# Mutations in an antibody Fv directed at an archaeal DUF3194 protein

The binder covered a largely helical surface of a DUF3194 domain-containing protein from unclassified Candidatus Bathyarchaeota. Two stretches of the target, distant in sequence, formed this surface, with hydrophobic side chains set among acidic and basic ones.

Target sequence: MRKMRLTYEQLERLCEIAEEAARRYITSRIPKRRISDISISVDSMDSETLNLRVDVEVRLSPVLRYVDVEELVKGAVNAAFKTAEDYLREISCHSRQSNP

Starting Fv: VH: EVQLQESGPSLVKPSQTLSLTCSVTGDSITSDDWSWIRKFPGNKLEYMGYIDSSGGTYYHPSLKSRISITRDTSKNQHYLQLSSVTTEDTATYYCANLYRDYWGEGTLVTVSA VL: DIVLTQSPATLSVTPGDSVSLSCRASQSVSFLLHWYQQKSHESPRLLIKYIDLLRSGIPSRFSGSGSGTDFTLSINSVETEDFGMYFCQQDKSAPYTFGGGTKLEIK

A model of the two together, with the target as the first chain:
């Protein structure tokens, strides 16, 4: 139930860990050699109210025809939001972190 | 309150499979990721792997041929199996949730002839 | 593997001293560097997450700093309950790794 204003550095950190969490989710399940392309971006849509957008796109080697790419991407997005929530919880214990 | 407790044999012979149970109370194991970490004599810590909320696993590459982490959601337990052990696998084994900083008490497993 | 090198291996101090413990990474871990404490006969406990975010319930005499590859845990005015092992840990790149630890002991 807390409103908080993130500093630019905190927002950059939030976006970085969300992106890394999504990447980690994918690469822990799919061998690196079987991933043709992976694109992950995390953006804040509003600096006054935290509103994250997470976009994940993955292309896999054809030999992985049994992999449900849509479910893989959904899991990666969920991992990103879970990590973002954890980070926000950590910085909420330091309410003074809402300054400059 | 979330509590984690490791259980299993404290002595295992070389070449056998080490099997440990982590019992979790106060939270569902399907709501988060659950890890195994071990501490060797000499205070070195090693992250062994985890099982996530969907049952997917991650294993340390050096252990990948020997390690298995599984779960039984009806018992709210997850399990570590480490095959073909040697005396170098002697360590205190912890189950943990690193995101929430939940740790079991640890269990010493000695691998000895 | 990202190697985390902690120094010194042992630090002997008198209560009231202020100390700094070093952790250096073999390659950048960005800000994904965390500090754990482990006292004798206890499980590890998270002190600081993401370089400098002090966990709830941890005394304010603990602080963290650094970036990229070079990190420091500082304890201002060490108390008797602070003696034990301190580990840094990274989860930037798999496999996740811990540092070798620094033992903080009474002089």

All structures were modelled, and every effect on binding was a computational judgement of the interface, never a measurement. The prefixes H: and L: denote the binder's heavy and light chains, each numbered sequentially; unprefixed residues belong to the target. Each mutant was built from and compared with the running best, initially the starting Fv.

## L:p.Arg55Tyr

This CDR-L2 mutant was predicted to bind worse and was discarded. L:Arg55 had packed against Glu90 and formed a salt bridge with it. Tyrosine could not supply that positive charge, a plausible cause, although the mutant yielded no reliable pose to inspect.

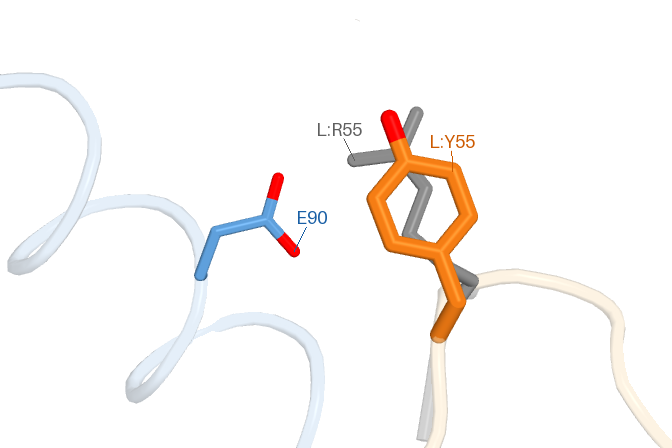
L:p.Arg55Tyr beside Glu90, with the old side chain in gray, the new in orange and target residues in blue. In every panel, a dashed line is a polar contact in that particular model; a bond that most other predictions lack is treated as absent in the text.

## L:p.Leu53Asn

With asparagine at this CDR-L2 position, the design ranked far lower and was dropped. L:Leu53 had rested against Tyr87, Glu90 and Ile91. The mutant could not be placed confidently, but a polar amide probably suited this largely hydrophobic patch poorly.

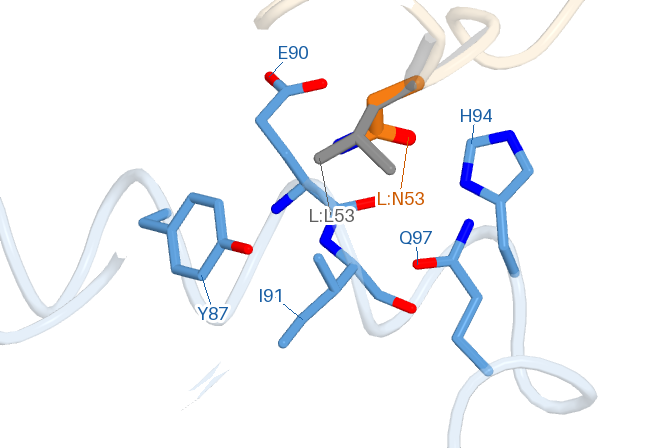
L:p.Leu53Asn, overlaid on the earlier pose, near Tyr87, Glu90 and Ile91.

## L:p.Phe31Leu

The modelled interface improved, and this CDR-L1 mutant became the running best. Leucine lay against Arg13, Glu16 and Ile17, as phenylalanine had. Elsewhere, L:Leu32 reached Glu20, while L:Asp91 added packing and a salt bridge with Arg24. The smaller side chain may have let the light chain settle closer to the helix.

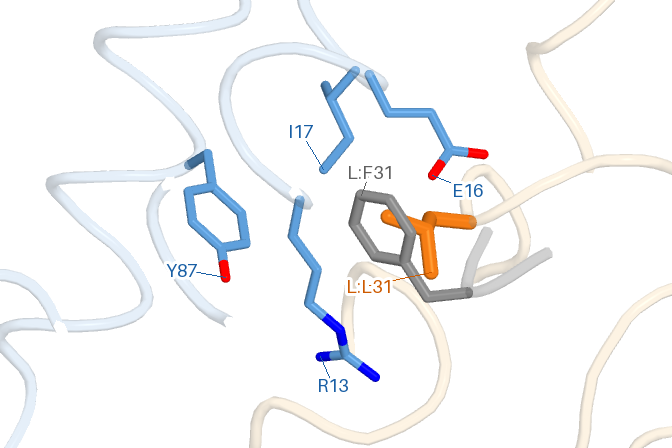
L:p.Phe31Leu with Arg13, Glu16, Ile17 and Tyr87.

## L:p.Leu31Tyr, L:p.Tyr50Ile and L:p.Leu53Asn

Predicted to bind far worse, this combination was rejected. It altered the residues covering Ile17, Tyr87 and Ile91, and removed the hydroxyl of L:Tyr50, which had hydrogen-bonded to Asp86. No dependable pose emerged. L:p.Leu53Asn had already been damaging alone, so the other mutations could not be judged.

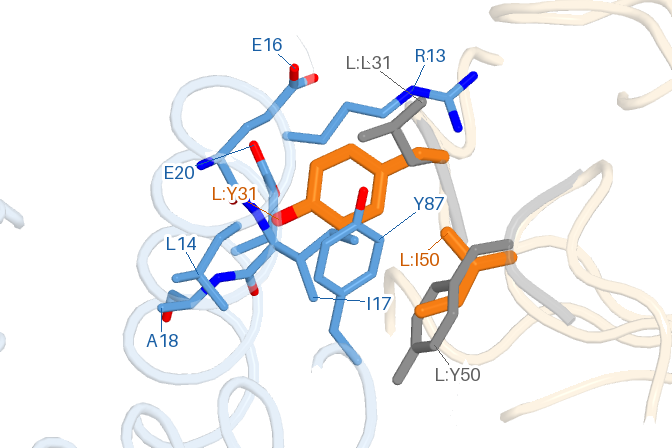
L:p.Tyr50Ile and L:p.Leu31Tyr, overlaid on the earlier pose, near Arg13, Glu16, Ile17 and Tyr87.

## H:p.Asp52Glu, L:p.Asp52Gly and L:p.Asp91Glu

The modelled interface deteriorated sharply, leaving the running best unchanged. In CDR-H2, H:Glu52 kept the salt bridge to Arg29 and added packing and a hydrogen bond with Tyr25. In CDR-L3, L:Glu91 retained its bonds to Arg24 but no longer packed against it. In CDR-L2, L:Gly52 lost the salt bridge to Arg13. That missing charge pair was a plausible cause, though no mutation was isolated.

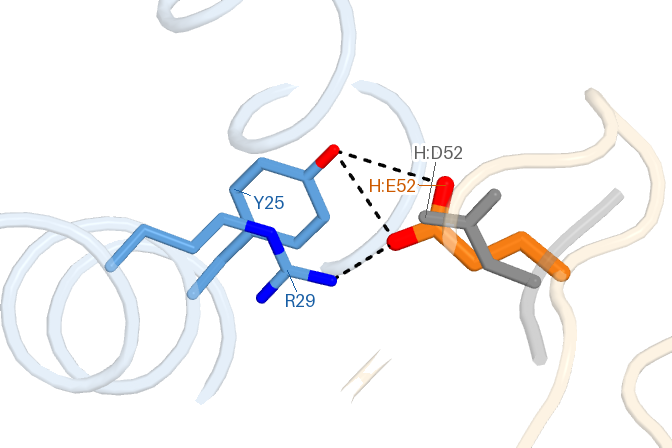
H:p.Asp52Glu with Tyr25 and Arg29.

## L:p.Arg55Lys

This mutant ranked lower and was set aside. Lysine preserved the salt bridge to Glu90 and packed against it. New hydrogen bonds appeared elsewhere, but the H:Asp33–Lys82 salt bridge vanished, as did packing of L:Leu32 on Ile17 and L:Lys49 on Glu90. Charge alone seemed insufficient; arginine's longer reach and broad guanidinium group may have positioned the Fv better.

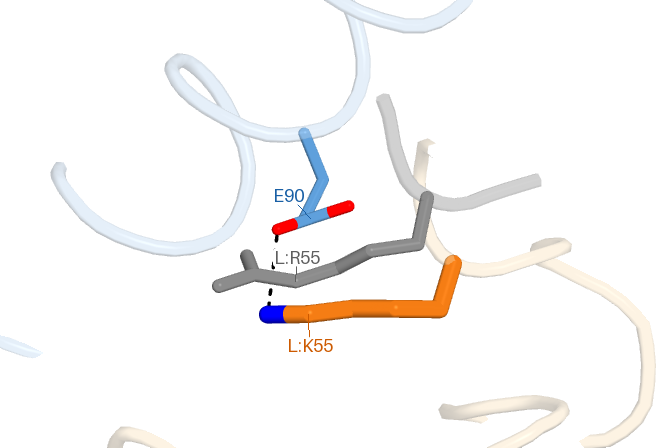
L:p.Arg55Lys beside Glu90.

## H:p.Tyr99Met, L:p.Leu32Phe and L:p.Leu53Ile

Together these mutations were predicted to bind better, and all were carried forward. In CDR-H3, H:Met99 kept the packing on Lys82 and Asp86 without tyrosine's hydrogen bonds to Arg24 and Thr83. In CDR-L1, L:Phe32 extended beyond Ile17 and Glu20 to Ala21, Arg24 and Thr83. L:Ile53 stayed on Glu90 and Ile91 but left Tyr87, and the framework residue L:Lys49 gained a salt bridge to Glu90. Broader packing may have outweighed the lost hydrogen bonds, but credit could not be divided.

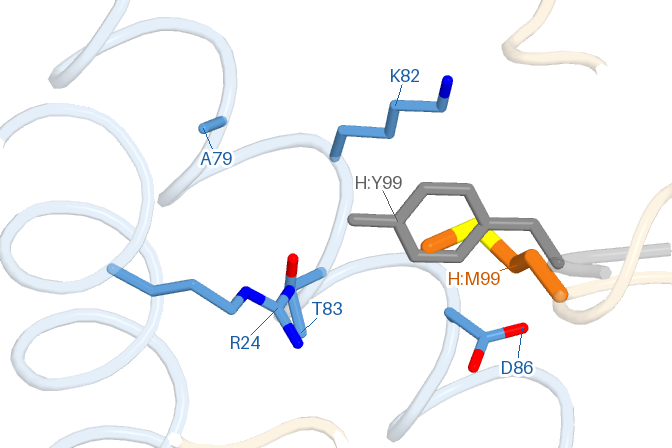
H:p.Tyr99Met with Arg24, Lys82, Thr83 and Asp86.

## L:p.Phe32Val

Valine ranked far lower, so phenylalanine stayed. The ring had spanned both helical stretches, whereas valine reached only Glu20. H:Met99 also lost its packing, and H:Asp33 its salt bridge to Lys82, suggesting that bulk here helped seat the heavy chain as well.

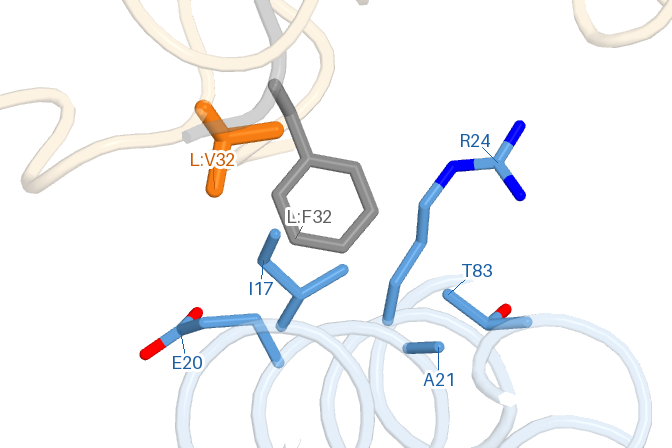
L:p.Phe32Val with Ile17, Glu20, Ala21, Arg24 and Thr83.

## L:p.Leu54Pro

The ranking was essentially unchanged, and the mutation was not adopted. L:Leu54, in CDR-L2, had only grazed His94, whereas proline packed against it. This contact with a target loop apparently added little.

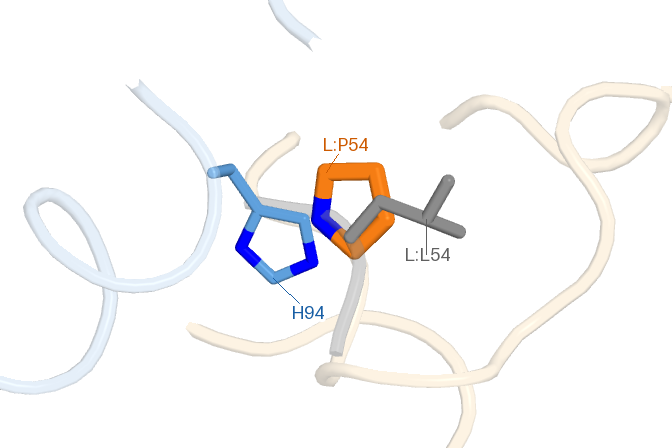
L:p.Leu54Pro beside His94.

## L:p.Tyr50Val

This CDR-L2 mutant was predicted to bind far worse and was abandoned. L:Tyr50 had packed against Ile17, Asp86 and Tyr87 while hydrogen-bonding to Asp86. Valine offered neither the reach nor the hydroxyl, and without a trustworthy pose the two losses could not be distinguished.

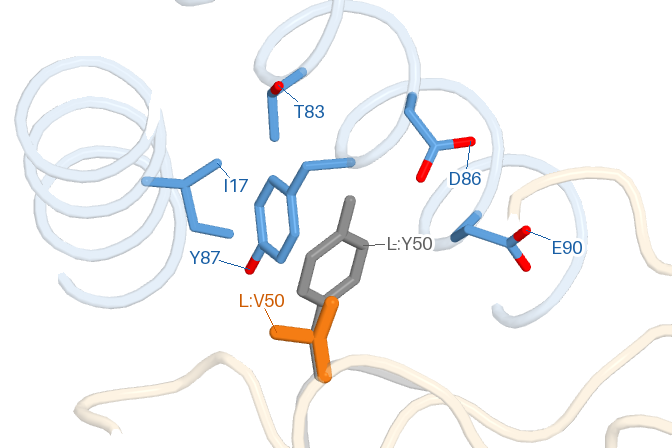
L:p.Tyr50Val, overlaid on the earlier pose, near Ile17, Asp86 and Tyr87.

## L:p.Arg55Ser

With serine, the modelled interface deteriorated greatly, and arginine was retained. The short, neutral side chain scarcely reached Glu90, forfeiting the salt bridge and packing, while L:Tyr96 lost its contact with Arg24. Alongside the tyrosine and lysine mutants, this implied that both charge and shape mattered here.

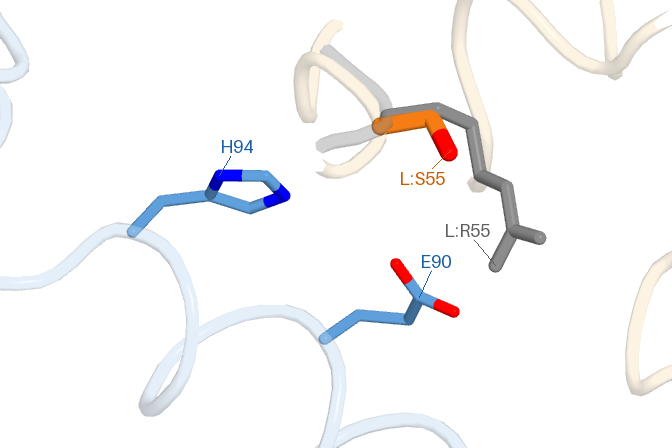
L:p.Arg55Ser with Glu90 and His94.

## L:p.Lys92Tyr

This CDR-L3 mutant ranked lower and was not kept. Tyrosine packed against Glu20, where lysine had formed a salt bridge. Aromatic contact seemed a poor substitute for an opposite charge at this carboxylate.

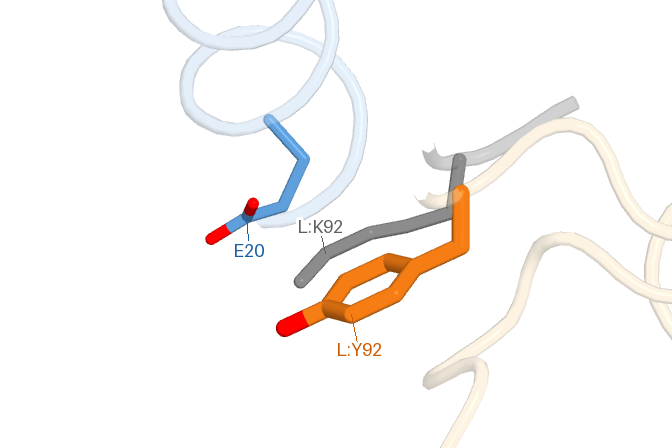
L:p.Lys92Tyr beside Glu20.

## H:p.Asp33Asn, L:p.Asp52Tyr and L:p.Tyr96Leu

The combination was predicted to bind far worse and went no further. H:Asn33, in CDR-H1, lost the salt bridge to Lys82, and L:Leu96, in CDR-L3, lost the packing on Arg24; neither found a stable alternative. L:Tyr52 exchanged its salt bridge with Arg13 for packing and a hydrogen bond. H:Met99 also left Lys82, and L:Phe32 left Arg24. The lost charge pairs and packing could all have contributed.

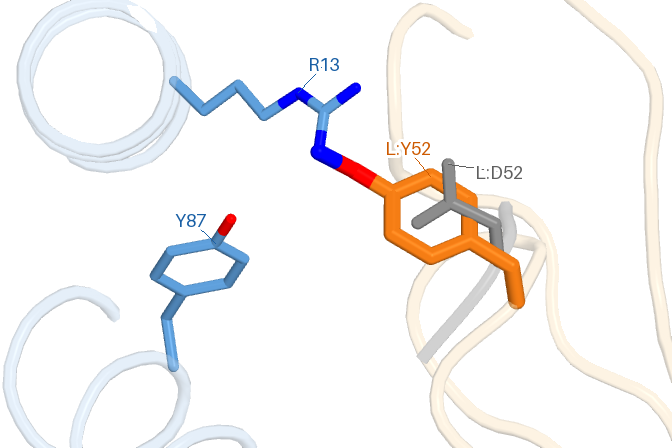
L:p.Asp52Tyr with Arg13 and Tyr87.

## H:p.Tyr50Trp

Tryptophan at this CDR-H2 position ranked higher, giving a new running best. H:Tyr50 had hydrogen-bonded to Arg29, whereas the indole packed against Ser28. A broad ring over this small residue may have been worth more than the hydrogen bond, especially as H:Asp52 still paired with Arg29.

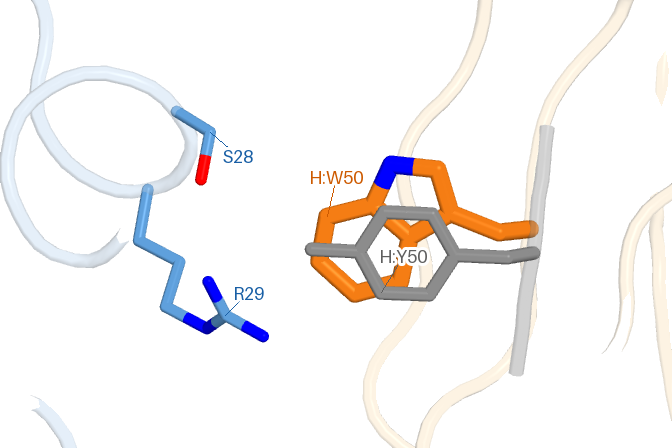
H:p.Tyr50Trp with Ser28 and Arg29.

## H:p.Trp50Tyr, L:p.Leu31Phe and L:p.Lys92Tyr

The modelled interface deteriorated, and the running best stood. H:Tyr50 left Ser28 without finding a lasting partner, although L:Phe31 extended its packing to Glu20. L:Tyr92 replaced the Glu20 salt bridge with a hydrogen bond and leaned on Arg24. The H:Asp52–Arg29 salt bridge and L:Ser30–Glu16 hydrogen bond also disappeared. The result agreed with earlier single mutants, in which each incoming residue had been the less favored option.

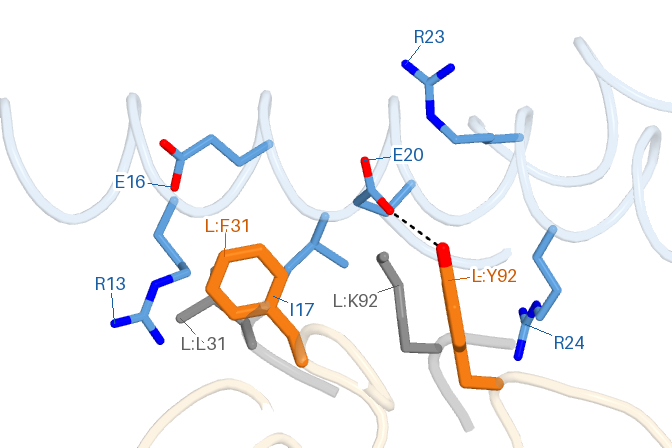
L:p.Leu31Phe and L:p.Lys92Tyr with Arg13, Glu16, Ile17, Glu20 and Arg24.

## L:p.Leu54Gly

Predicted binding remained about the same, and leucine was kept. L:Leu54 had packed against His94 in the running best; glycine merely brushed it, while L:Ser56 gained contact with Cys93. As with proline, the side chain here seemed to matter little.

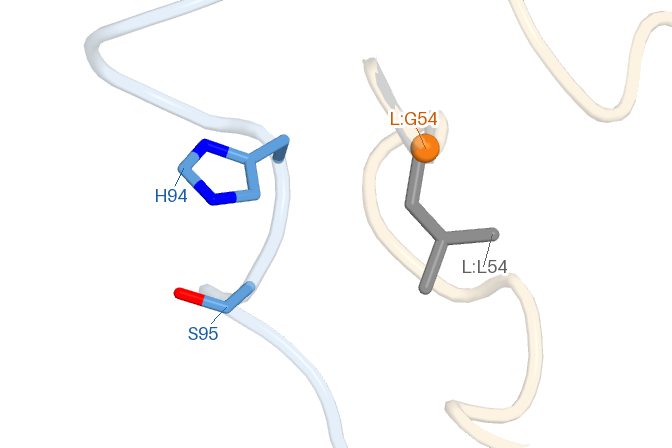
L:p.Leu54Gly with His94 and Ser95.

## The resulting design and the target's preferences

The best design overall carried H:p.Tyr50Trp, H:p.Tyr99Met, L:p.Phe31Leu, L:p.Leu32Phe and L:p.Leu53Ile. It ranked far higher than the starting Fv, and its interface was predicted with confidence.

Final Fv: VH: EVQLQESGPSLVKPSQTLSLTCSVTGDSITSDDWSWIRKFPGNKLEYMGWIDSSGGTYYHPSLKSRISITRDTSKNQHYLQLSSVTTEDTATYYCANLMRDYWGEGTLVTVSA VL: DIVLTQSPATLSVTPGDSVSLSCRASQSVSLFLHWYQQKSHESPRLLIKYIDILRSGIPSRFSGSGSGTDFTLSINSVETEDFGMYFCQQDKSAPYTFGGGTKLEIK

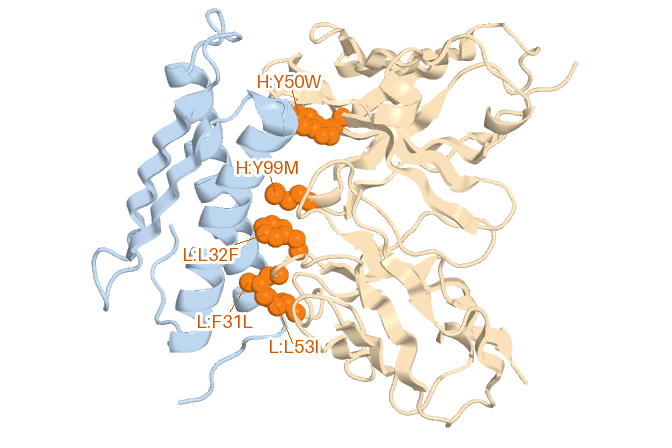
The final complex, with the target in pale blue, the binder in pale orange and side chains differing from the start as orange spheres.

The predictions favored well-fitted hydrophobic packing across the helices. This meant L:Phe32 reaching from Ile17 to Thr83, L:Tyr50 covering Ile17 and Tyr87 while hydrogen-bonding to Asp86, an aliphatic residue at L:53 against Ile91, and H:Trp50 over Ser28. Larger was not always preferred, since leucine outranked phenylalanine at L:31. H:Met99 and L:Ile53 were supported only as part of a combination.

Around this packing, the models favored complementary charges, most clearly L:Arg55 with Glu90 and L:Lys92 with Glu20. Aspartates at H:33, H:52, L:52 and L:91 faced Lys82, Arg29, Arg13 and Arg24 respectively, but were changed only in combinations, leaving their individual worth uncertain. L:54 tolerated both proline and glycine. The changes to avoid, on these predictions, were shrinking L:32 or L:50 to valine, placing a polar amide at L:53, trading the L:92 charge for a ring, and replacing L:Arg55, even with lysine.